# Reading an Interface Through Its Mutations: A Binder for an Actinomycete ATPase

The target is an AAA family ATPase from Actinomycetes; the sequence shown may be one domain of it.

Target sequence: MSGHLTLTGRRTLVVEGCDGVGKTTLATRLAQDHGFTFVHSPRTPDHLDLAGRYRELLDRPGLLVLDRCFLSELVYGPLLRGRSRITWAQAIDLAEAVVARDGAFLHLTAPPTVIQQRLHQRDGQSAELAEVTALVASYQRVFDALASYCPVETIDTTSTGLPPARQASPVPQQTPPRAH

Starting binder, a 71-residue miniprotein: QEEMEELAEFLMRRAAERGSPEAFFAFFRILLVAAVQFGLSPEELEEIKKEFKEFMKSQGIDPDDFDDDLQ

Modelled complex:
């Protein structure tokens, strides 16, 4: 069964996955077609409280679709700098805040070679396949852990073929730029 | 490490607040993912797992129900 997107009763959608998987395209479509407000994560300087910034985003009224969230820091932090600026304790509190807003996580995934090709076509340079593979695996582990505690829907974007939107910004801004 | 012990204590406390077997099992899975991210040795991992399972028993949760494969 391909990942059918279930929107009934949801007031908050969190779109997550590695760069190149199609997050911004889906989030933009949800905003345009289903009345969700697209939530941009502002750049967060290294010394500021990243978890507090996500709490502020989740306090906004109305139907929200987040393009990336605090889970990106759990994935990118350990792989790129050896640490996350969001602890698992903070991530659990934030995930509970998402659920309290009738929220769900949309885990977008695709084979690493497909993602690599999309990044090359978008950016004009090749991302390292090993790095993309590690990111895909790390998101899978995070969402495997969360899936029995929070609503998680996994969406395989291989067959959509949609490239990531050019203007997407990663929600955590303390990581190095996405692979170009 | 010390950070892993703090996380385990948080997860046990939060699971007890929820009081359901599902919360305990979900938080145990989170503990295992975090242990990989922190690079715990097999000995360190086994010690933390034992502590969490002993806490489950103290709360009336049978740790053997987690041994079901939930992948």
């Amino acid at each position: 069964m391909s990942g059918h997107l279930t929107l009934t009763g949801r007031r908050t959608l969190v779109v997550e996955g590695c760069d190149g998987v199609g997050k911004t395209t889906l989030a933009t479509r949800l905003a345009q077609d289903h009345g969700f407000t697209f939530v941009h994560s502002p750049r967060t300087p290294d010394h500021l409280d990243l978890a507090g910034r996500y709490r502020e985003l989740l306090d906004r009224p109305g139907l929200l679709v987040l393009d990336r969230c605090f889970l990106s820091e759990l994935v990118y932090g350990p792989l790129l700098r050896g640490r996350s600026r969001i602890t698992w304790a903070q991530a659990i509190d934030l995930a509970e805040a998402v659920v309290a807003r009738d929220g769900a996580f949309l885990h977008l995934t695709a084979p690493p070679t497909v993602i690599q090709q999309r990044l090359h076509q978008r950016d004009g340079q090749s991302a390292e396949l090993a790095e993309v593979t590690a990111l895909v695996a790390s998101y899978q582990r995070v969402f495997d852990a969360l899936a029995s505690y929070c609503p998680v829907e996994t969406i395989d974007t291989t067959s959509t073929g949609l490239p990531p939107a050019r203007q997407a910004s990663p929600v955590p801004q303390q990581t190095p730029p996405r692979a170009h | 490490q010390e950070e892993m012990e703090e996380l385990a204590e948080f997860l046990m406390r939060r699971a007890a607040e929820r009081g359901s077997p599902e919360a305990f099992f979900a938080f145990f899975r989170i503990l295992l993912v975090a242990a990989v991210q922190f690079g715990l040795s097999p000995e360190e991992l086994e010690e933390i797992k034992k502590e969490f399972k002993e806490f489950m028993k103290s709360q009336g949760i049978d740790p053997d129900d987690f041994d079901d494969d939930l992948q």

The structures and the outcomes below are all computed, not measured, so whether any of these designs really binds is unknown.

## Two helices facing the target

Q: The starting design is the incumbent. What follows from phenylalanine in place of Leu7, leucine in place of Arg14, tyrosine in place of Arg29 and leucine in place of Val33?

A: The variant is predicted to bind far more weakly, and the incumbent stays. In the incumbent, the binder's Leu7 rests on the target's Trp88, Arg14 forms salt bridges with the target's Asp93 and Glu96, Arg29 only grazes the target's helix, and Val33 sits against Arg141 and Ala145. The variant has no reliable predicted placement, so there are no new contacts to read. Leucine cannot carry the charge that Arg14 offers two acidic residues, which may be part of the loss, though four mutations came together.

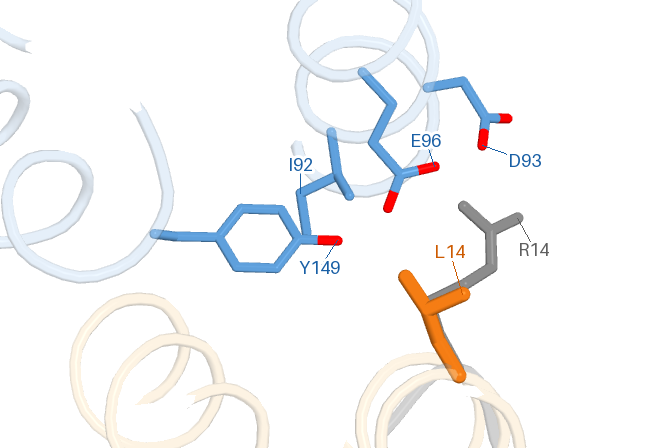
Leucine (orange) in place of Arg14 (gray), laid onto the earlier design's pose, with the target's Asp93, Glu96, Ile92 and Tyr149 in blue. Dashes in these pictures mark polar contacts in a single prediction; the discussion ignores those that don't recur across predictions.

Q: Two small residues of helix 2 change next: serine in place of Ala26 and phenylalanine in place of Ala34. How does the pair compare with the incumbent?

A: It ranks far lower, so neither mutation is kept. Before the change, the binder's Ala26 lies against the target's Ser148 and Tyr149, while Ala34 just reaches Trp88. Afterwards the model cannot settle on a pose. Phenylalanine is much larger than alanine, and crowding near Trp88 is a plausible cause, but the serine was changed in the same step and cannot be cleared.

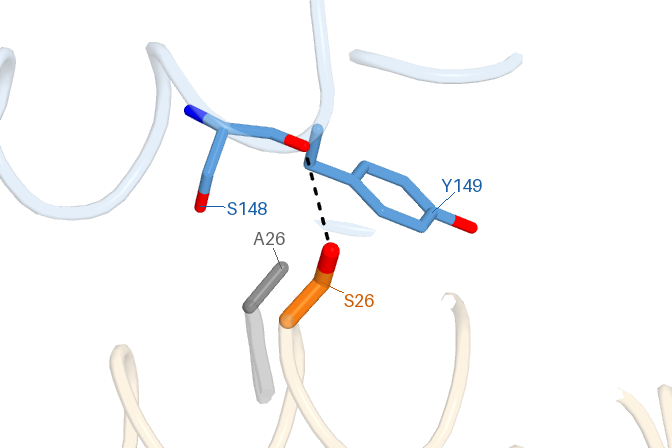
Serine in place of Ala26, with the target's Ser148 and Tyr149.

Q: What if helix 1 takes alanine in place of Leu7, valine in place of Phe10, phenylalanine in place of Leu11 and lysine in place of Arg14?

A: This design scores far below the incumbent, which remains in place. The binder's Phe10 had been covering the target's Ala89 and Ile92, next to Leu7 on Trp88 and Arg14 at Asp93 and Glu96; Leu11 had only a light touch on Ile92. None of these contacts can be traced in the variant, whose placement is uncertain. Alanine and valine are smaller than the residues they replace, so a thinner greasy surface probably hurts, but the step does not separate the four mutations.

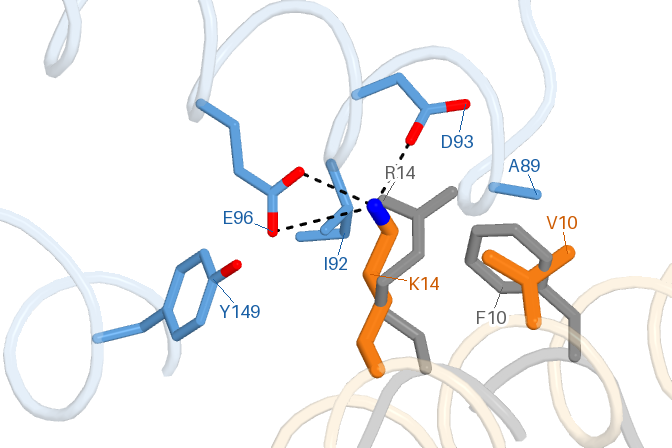
Lysine in place of Arg14 and valine in place of Phe10, with the target's Ala89, Ile92, Asp93, Glu96 and Tyr149.

## Around Ile92, Glu96 and Tyr149

Q: A single mutation now, on helix 2: leucine in place of Phe27. Which way does it go?

A: It ranks higher and becomes the new incumbent, with Leu27 carried forward. The binder's Phe27 touched both Ile92 and Tyr149 of the target; Leu27 keeps only Tyr149. In exchange, Leu7 now also reaches the target's Ala89, and Ala34 settles against Trp88. The smaller side chain may let the rest of the binder sit closer, an inference that fits these gains.

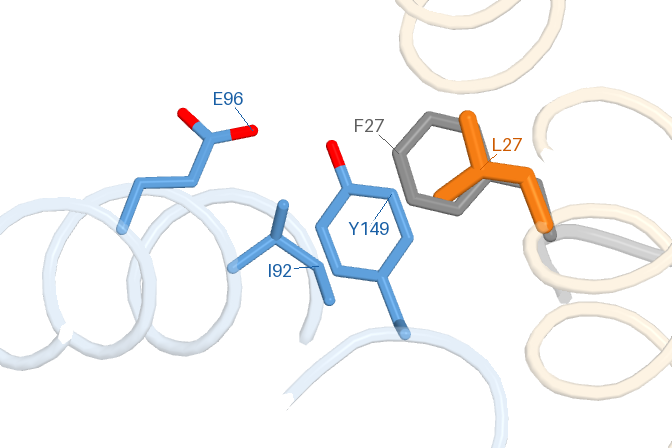
Leucine in place of Phe27, with the target's Ile92, Glu96 and Tyr149.

Q: Does the same exchange work on helix 1, with leucine in place of Phe10?

A: The variant is expected to be a far weaker binder, and the incumbent keeps Phe10. Here the pose is readable: Leu10 still touches the target's Ala89 but no longer Ile92. Since this is the only mutation, the loss belongs to it. Leucine is smaller than phenylalanine and probably covers too little of this greasy patch, with no new contact of its own in return.

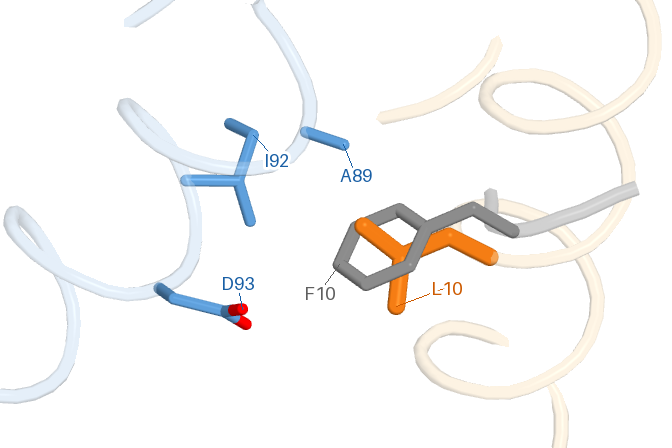
Leucine in place of Phe10, with the target's Ala89, Ile92 and Asp93.

Q: What do more polar side chains do: glutamine in place of Phe10, glutamate in place of Leu11, glutamate in place of Arg18 and asparagine in place of Leu27?

A: Together they rank far below the incumbent, and none is retained. In the incumbent, the binder's Arg18 forms a salt bridge with the target's Glu96 and both hydrogen-bonds to and lies on Tyr149. The variant's position on the target is not predicted with confidence. Glutamate at 18 would bring a negative charge towards the negative Glu96, so repulsion is a likely contributor, though not one this step can isolate.

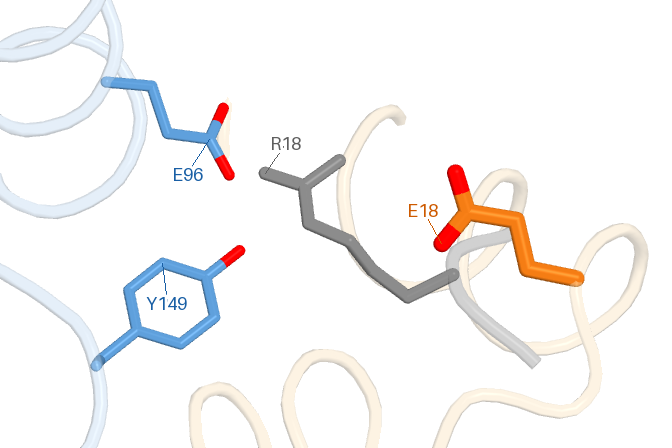
Glutamate in place of Arg18, laid onto the earlier design's pose, with the target's Glu96 and Tyr149.

Q: How does the design fare with phenylalanine in place of Arg18, serine in place of Ala26, asparagine in place of Leu27 and serine in place of Arg29?

A: Far worse: it is predicted to bind much more weakly, and the incumbent holds. Three of the replaced residues, Arg18, Ala26 and Leu27, meet the target's Tyr149, and Arg29 rests on Ala145. No dependable pose replaces them. Asparagine is polar where leucine gave Tyr149 a greasy partner, which may weaken the contact, but the blame is shared among four mutations.

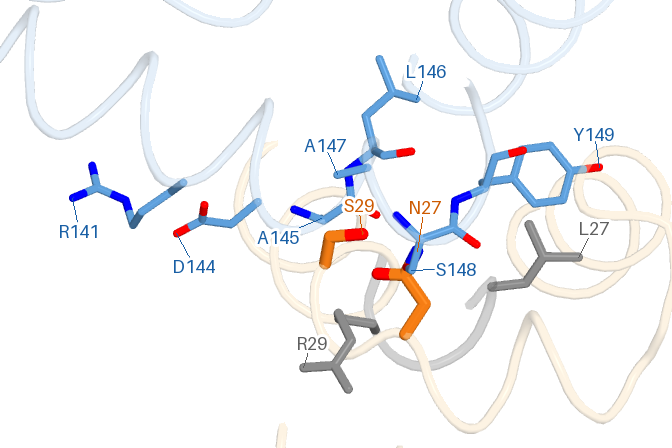
Serine in place of Arg29 and asparagine in place of Leu27, laid onto the earlier design's pose, with target residues including Arg141, Asp144, Ala145, Ser148 and Tyr149.

Q: Now tryptophan in place of Phe10, valine in place of Arg18, valine in place of Leu27 and tryptophan in place of Gln37. Does this mix compete with the incumbent?

A: It does not; it scores far below, and all four mutations are dropped. The binder's Gln37, near the end of the helix 2 contact surface, had been hydrogen-bonding to the target's Trp88 and lying against it. The prediction offers no firm pose for the variant. Valine at 27 is shorter than leucine and probably reaches Tyr149 less well, yet that need not account for the whole drop.

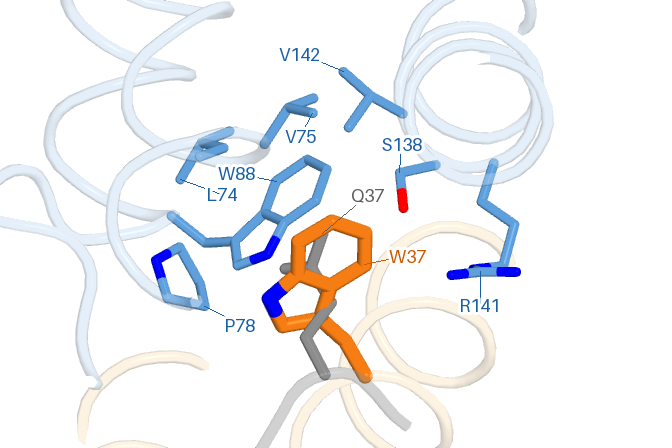
Tryptophan in place of Gln37, with the target's Trp88, Leu74, Val75, Ser138, Arg141 and Val142 among the residues drawn.

Q: And tyrosine in place of Leu7, tyrosine in place of Phe10, asparagine in place of Arg18 and isoleucine in place of Val33?

A: The result ranks far lower than the incumbent, which is unchanged. The binder's Leu7 had been touching the target's Trp88 and Ala89, and Phe10 the neighbouring Ala89 and Ile92; Val33 made only light contacts. The variant cannot be placed with any certainty. Tyrosine adds both bulk and a polar hydroxyl where Leu7 was compact and greasy, a possible reason, but the step cannot single it out.

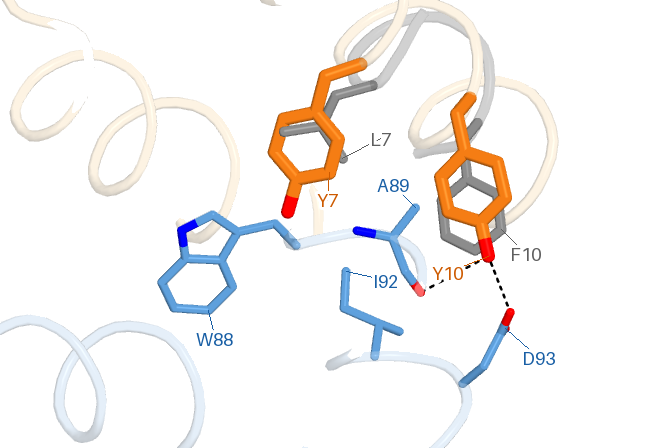
Tyrosine in place of Phe10 and tyrosine in place of Leu7, with the target's Trp88, Ala89, Ile92 and Asp93.

## Around Trp88 and its neighbours

Q: What happens with arginine in place of Leu7 and serine in place of Gln37?

A: The pair is expected to be a far weaker binder, and the incumbent stays. Both original residues meet the target's Trp88, Leu7 with a greasy side chain and Gln37 with a hydrogen bond as well as surface contact. The variant's pose is too uncertain to interpret. Arginine puts a charge where an uncharged, greasy residue had been, which probably suits this spot poorly; the serine may add to the loss.

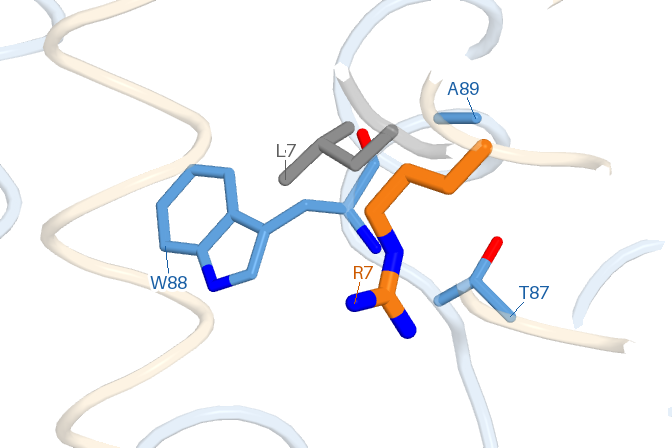
Arginine in place of Leu7, with the target's Thr87, Trp88 and Ala89.

Q: Lysine in place of Phe10 is paired with leucine in place of Ile30. Where does this one land?

A: It scores far below the incumbent, so neither mutation is carried forward. Yet the predicted pose looks healthy. Lys10 still touches the target's Ala89 and Ile92 and adds a salt bridge with Asp93, Leu30 keeps its predecessor's contacts with Trp88, Ile92 and Ala145, and the binder's Glu3 now reaches Thr87. The one listed loss is Ala26's contact with Tyr149. These contacts do not explain so large a drop.

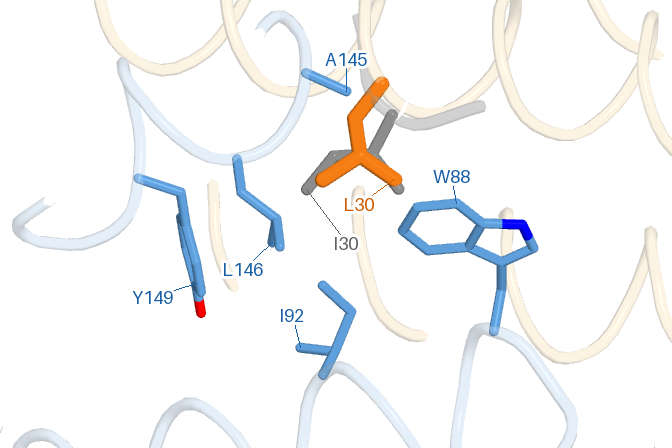
Leucine in place of Ile30, with the target's Trp88, Ile92, Ala145, Leu146 and Tyr149.

Q: Lysine in place of Phe10 returns, this time with methionine in place of Gln37. Is the outcome any different?

A: This version ranks higher and becomes the incumbent, with both mutations kept. Lys10 touches the target's Ala89 and forms a salt bridge with Asp93, though contact with Ile92 now comes from the binder's Leu11. Met37 gives up the hydrogen bond to Trp88 but still lies against it and also reaches Val142. Glu3 gains Thr87. The opposite charges of Lys10 and Asp93 plausibly help, but the gain belongs to the pair.

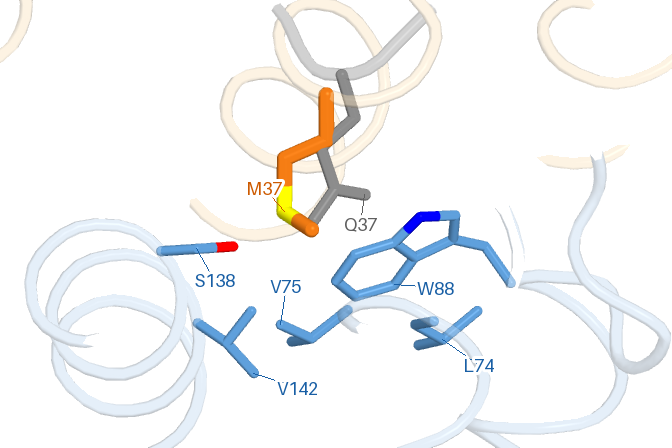
Methionine in place of Gln37, with the target's Leu74, Val75, Trp88, Ser138 and Val142.

Q: How about isoleucine in place of Met4, tryptophan in place of Ala26, leucine in place of Ile30 and tryptophan in place of Ala34?

A: The variant is predicted to bind far more weakly, leaving the incumbent as it was. The binder's Met4, Ile30 and Ala34 all lean on the target's Trp88, and Ala26 meets Ser148. No trustworthy pose emerges after the change. Two of the smallest side chains become the largest, so crowding is a reasonable suspicion, without excluding the other two mutations.

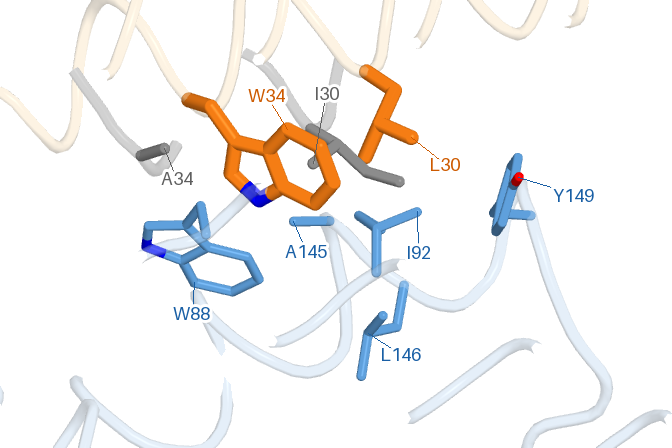
Leucine in place of Ile30 and tryptophan in place of Ala34, with the target's Trp88, Ile92, Ala145, Leu146 and Tyr149.

## From the leading loop to Arg141

Q: The next step combines arginine in place of Glu3, lysine in place of Arg29, glutamate in place of Val36 and phenylalanine in place of Met37. What does the set do?

A: It ranks above the incumbent and replaces it, with all four mutations carried forward. Arg3 loses the contact with the target's Thr87, but neighbouring Glu2 takes it up, and its side chain also hydrogen-bonds to the backbone of Trp88. Lys29 stays on Ala145 and adds a hydrogen bond to Ser148. Phe37 keeps Trp88 and Val142 and gains Ser138. Glu36, where valine had no steady contact, forms a salt bridge with Arg141; that pairing of opposite charges probably helps, though the step does not isolate it.

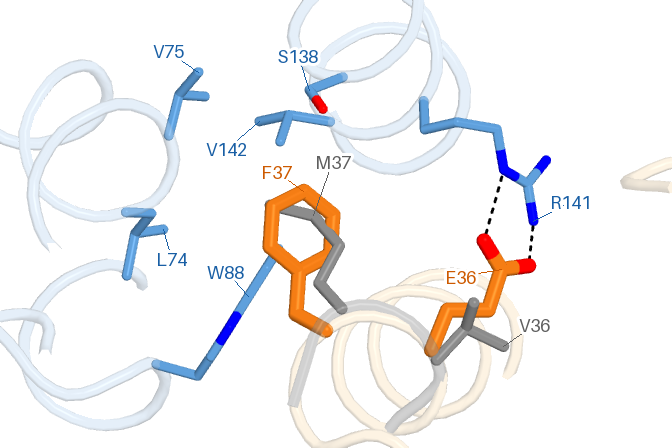
Phenylalanine in place of Met37 and glutamate in place of Val36, with the target's Leu74, Val75, Trp88, Ser138, Arg141 and Val142.

Q: What about phenylalanine in place of Leu11, lysine in place of Arg14, leucine in place of Ala34 and valine in place of Leu70?

A: This set scores far below the incumbent, and nothing changes hands. The binder's Arg14 holds Asp93 and Glu96, Ala34 rests on Trp88, and Leu11 and Leu70 make only faint contacts with Ile92 and Asp144. The variant yields no confident placement. Lysine keeps the positive charge, so lost charge is not the answer; extra bulk at 34 may be, but that is only a suspicion.

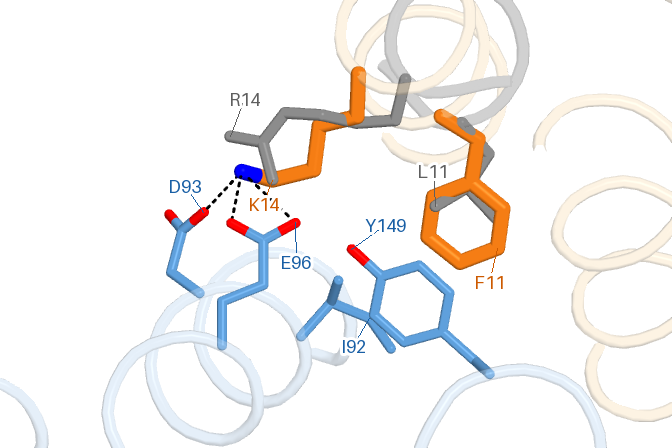
Lysine in place of Arg14 and phenylalanine in place of Leu11, with the target's Ile92, Asp93, Glu96 and Tyr149.

Q: And alanine in place of Lys10, alanine in place of Phe37, leucine in place of Phe38 and glutamate in place of Ser58?

A: It ranks lower, a plain loss rather than a large one, and the incumbent remains. Ala10 has no steady contact, so the salt bridge with the target's Asp93 is gone. Ala37 merely brushes Trp88 and loses Ser138 and Val142. Leu38 still sits on Trp88 as Phe38 did, and residue 58, on helix 3, has no steady contact before or after. Alanine is probably too small at 10 and 37, though their shares cannot be split.

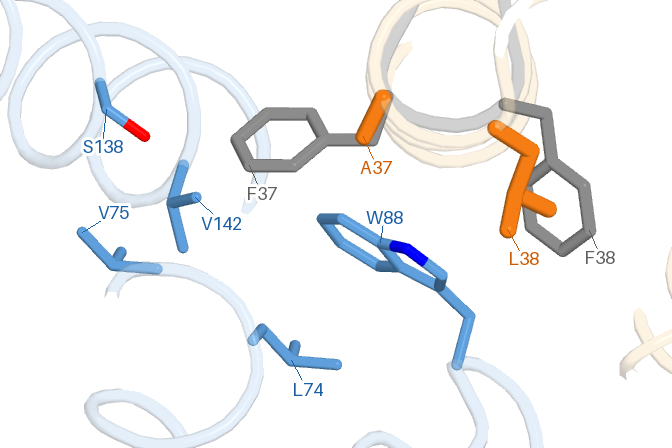
Alanine in place of Phe37 and leucine in place of Phe38, with the target's Leu74, Val75, Trp88, Ser138 and Val142.

Q: Leucine in place of Phe38 comes back alongside leucine in place of Arg18, isoleucine in place of Leu32 and asparagine in place of Gln59. Does the company matter?

A: This combination is predicted to bind more tightly and becomes the incumbent, all four mutations included. Leu18 gives up the salt bridge with the target's Glu96 and the hydrogen bond to Tyr149, but still rests on Tyr149. Leu38 keeps Trp88, Lys29 gains Asp144, and positions 32 and 59 make no steady contact either way. A greasy leucine may suit the ring of Tyr149 well enough to offset the lost polar contacts, but the contacts alone do not prove it.

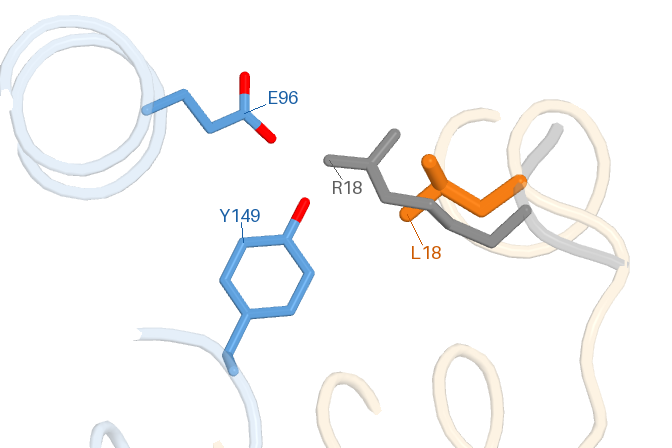
Leucine in place of Arg18, with the target's Glu96 and Tyr149.

Q: What do arginine in place of Glu2, threonine in place of Leu7, valine in place of Leu27 and aspartate in place of Glu36 do to this incumbent?

A: They make it a far weaker predicted binder, and the incumbent stands. Arg2 loses Glu2's contacts with the target's Thr87 and Trp88 and its hydrogen bonds to the backbone of Trp88 and Ala89. Thr7 drops Ala89, and Val27 hardly meets Tyr149. Asp36 does keep the salt bridge with Arg141. Elsewhere, Arg3 hydrogen-bonds to the backbone of Ser84 but comes near the like-charged Arg83, while Lys29, Val33 and Leu38 each lose a contact. Smaller side chains at 7 and 27 probably contribute to this broad loosening.

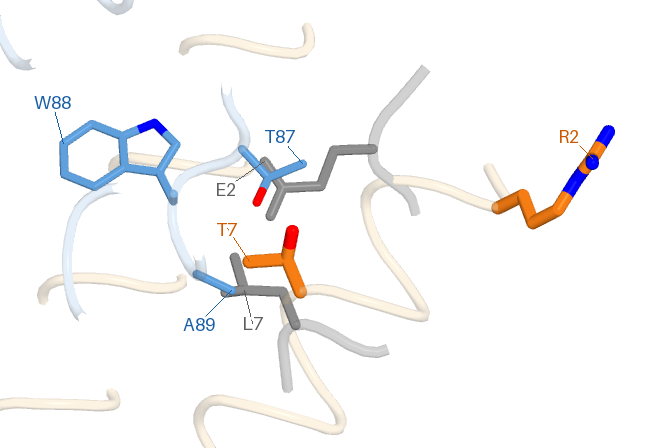
Threonine in place of Leu7 and arginine in place of Glu2, with the target's Thr87, Trp88 and Ala89.

## The whole interface

The overall best is the incumbent that gained Leu18, Ile32, Leu38 and Asn59. It ranks far above the starting design, and its interface is predicted with confidence.

Final sequence: QERMEELAEKLMRRAAELGSPEAFFALFKILIVAAEFLGLSPEELEEIKKEFKEFMKSNGIDPDDFDDDLQ

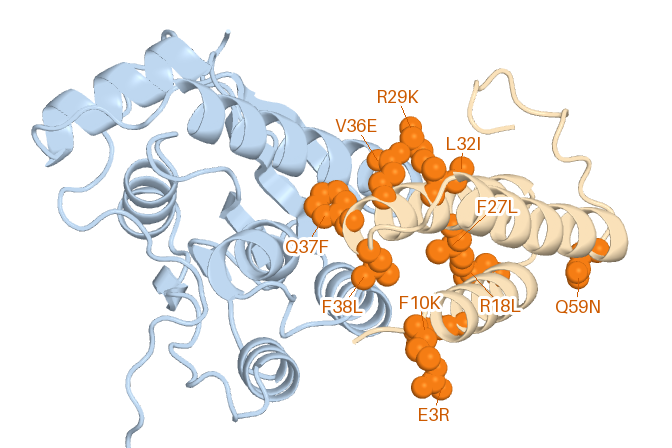
The whole final complex, target in pale blue and binder in pale orange, with side chains that differ from the start shown as orange spheres.

## What this target wants from a binder

The predictions favor a greasy centre around the target's Trp88. Leu7, Ile30, Val33, Ala34, Phe37 and Leu38 all meet it in the final design. Leucine at 7 outlasts every replacement tried, and alanine at 34 outlasts three larger ones, always in mixed steps. At 37, methionine and then phenylalanine appear in improved designs, while alanine, serine and tryptophan appear only in losing ones.

Near Tyr149, they favor compact, greasy side chains: Ala26, Leu27 and, more tentatively, Leu18. Only Leu27's gain over phenylalanine is isolated; asparagine and valine there sit in losing sets.

At the charged rim, they favor a positive residue at 14 for Glu96, lysine at 10 for Asp93, and glutamate at 36 for Arg141. Lys10 also appears in one losing pair, so it guarantees nothing alone. Glutamate at 2 suits the stretch from Thr87 to Ala89.

What to avoid, on these predictions, is leucine in place of Phe10 in the early design, the one loss pinned to a single mutation. More cautiously, avoid bulk at 26 and 34, charge at 7, and a negative residue at 18 facing Glu96. Leucine at 30 is also suspect, since it failed twice in company, once with its contacts intact.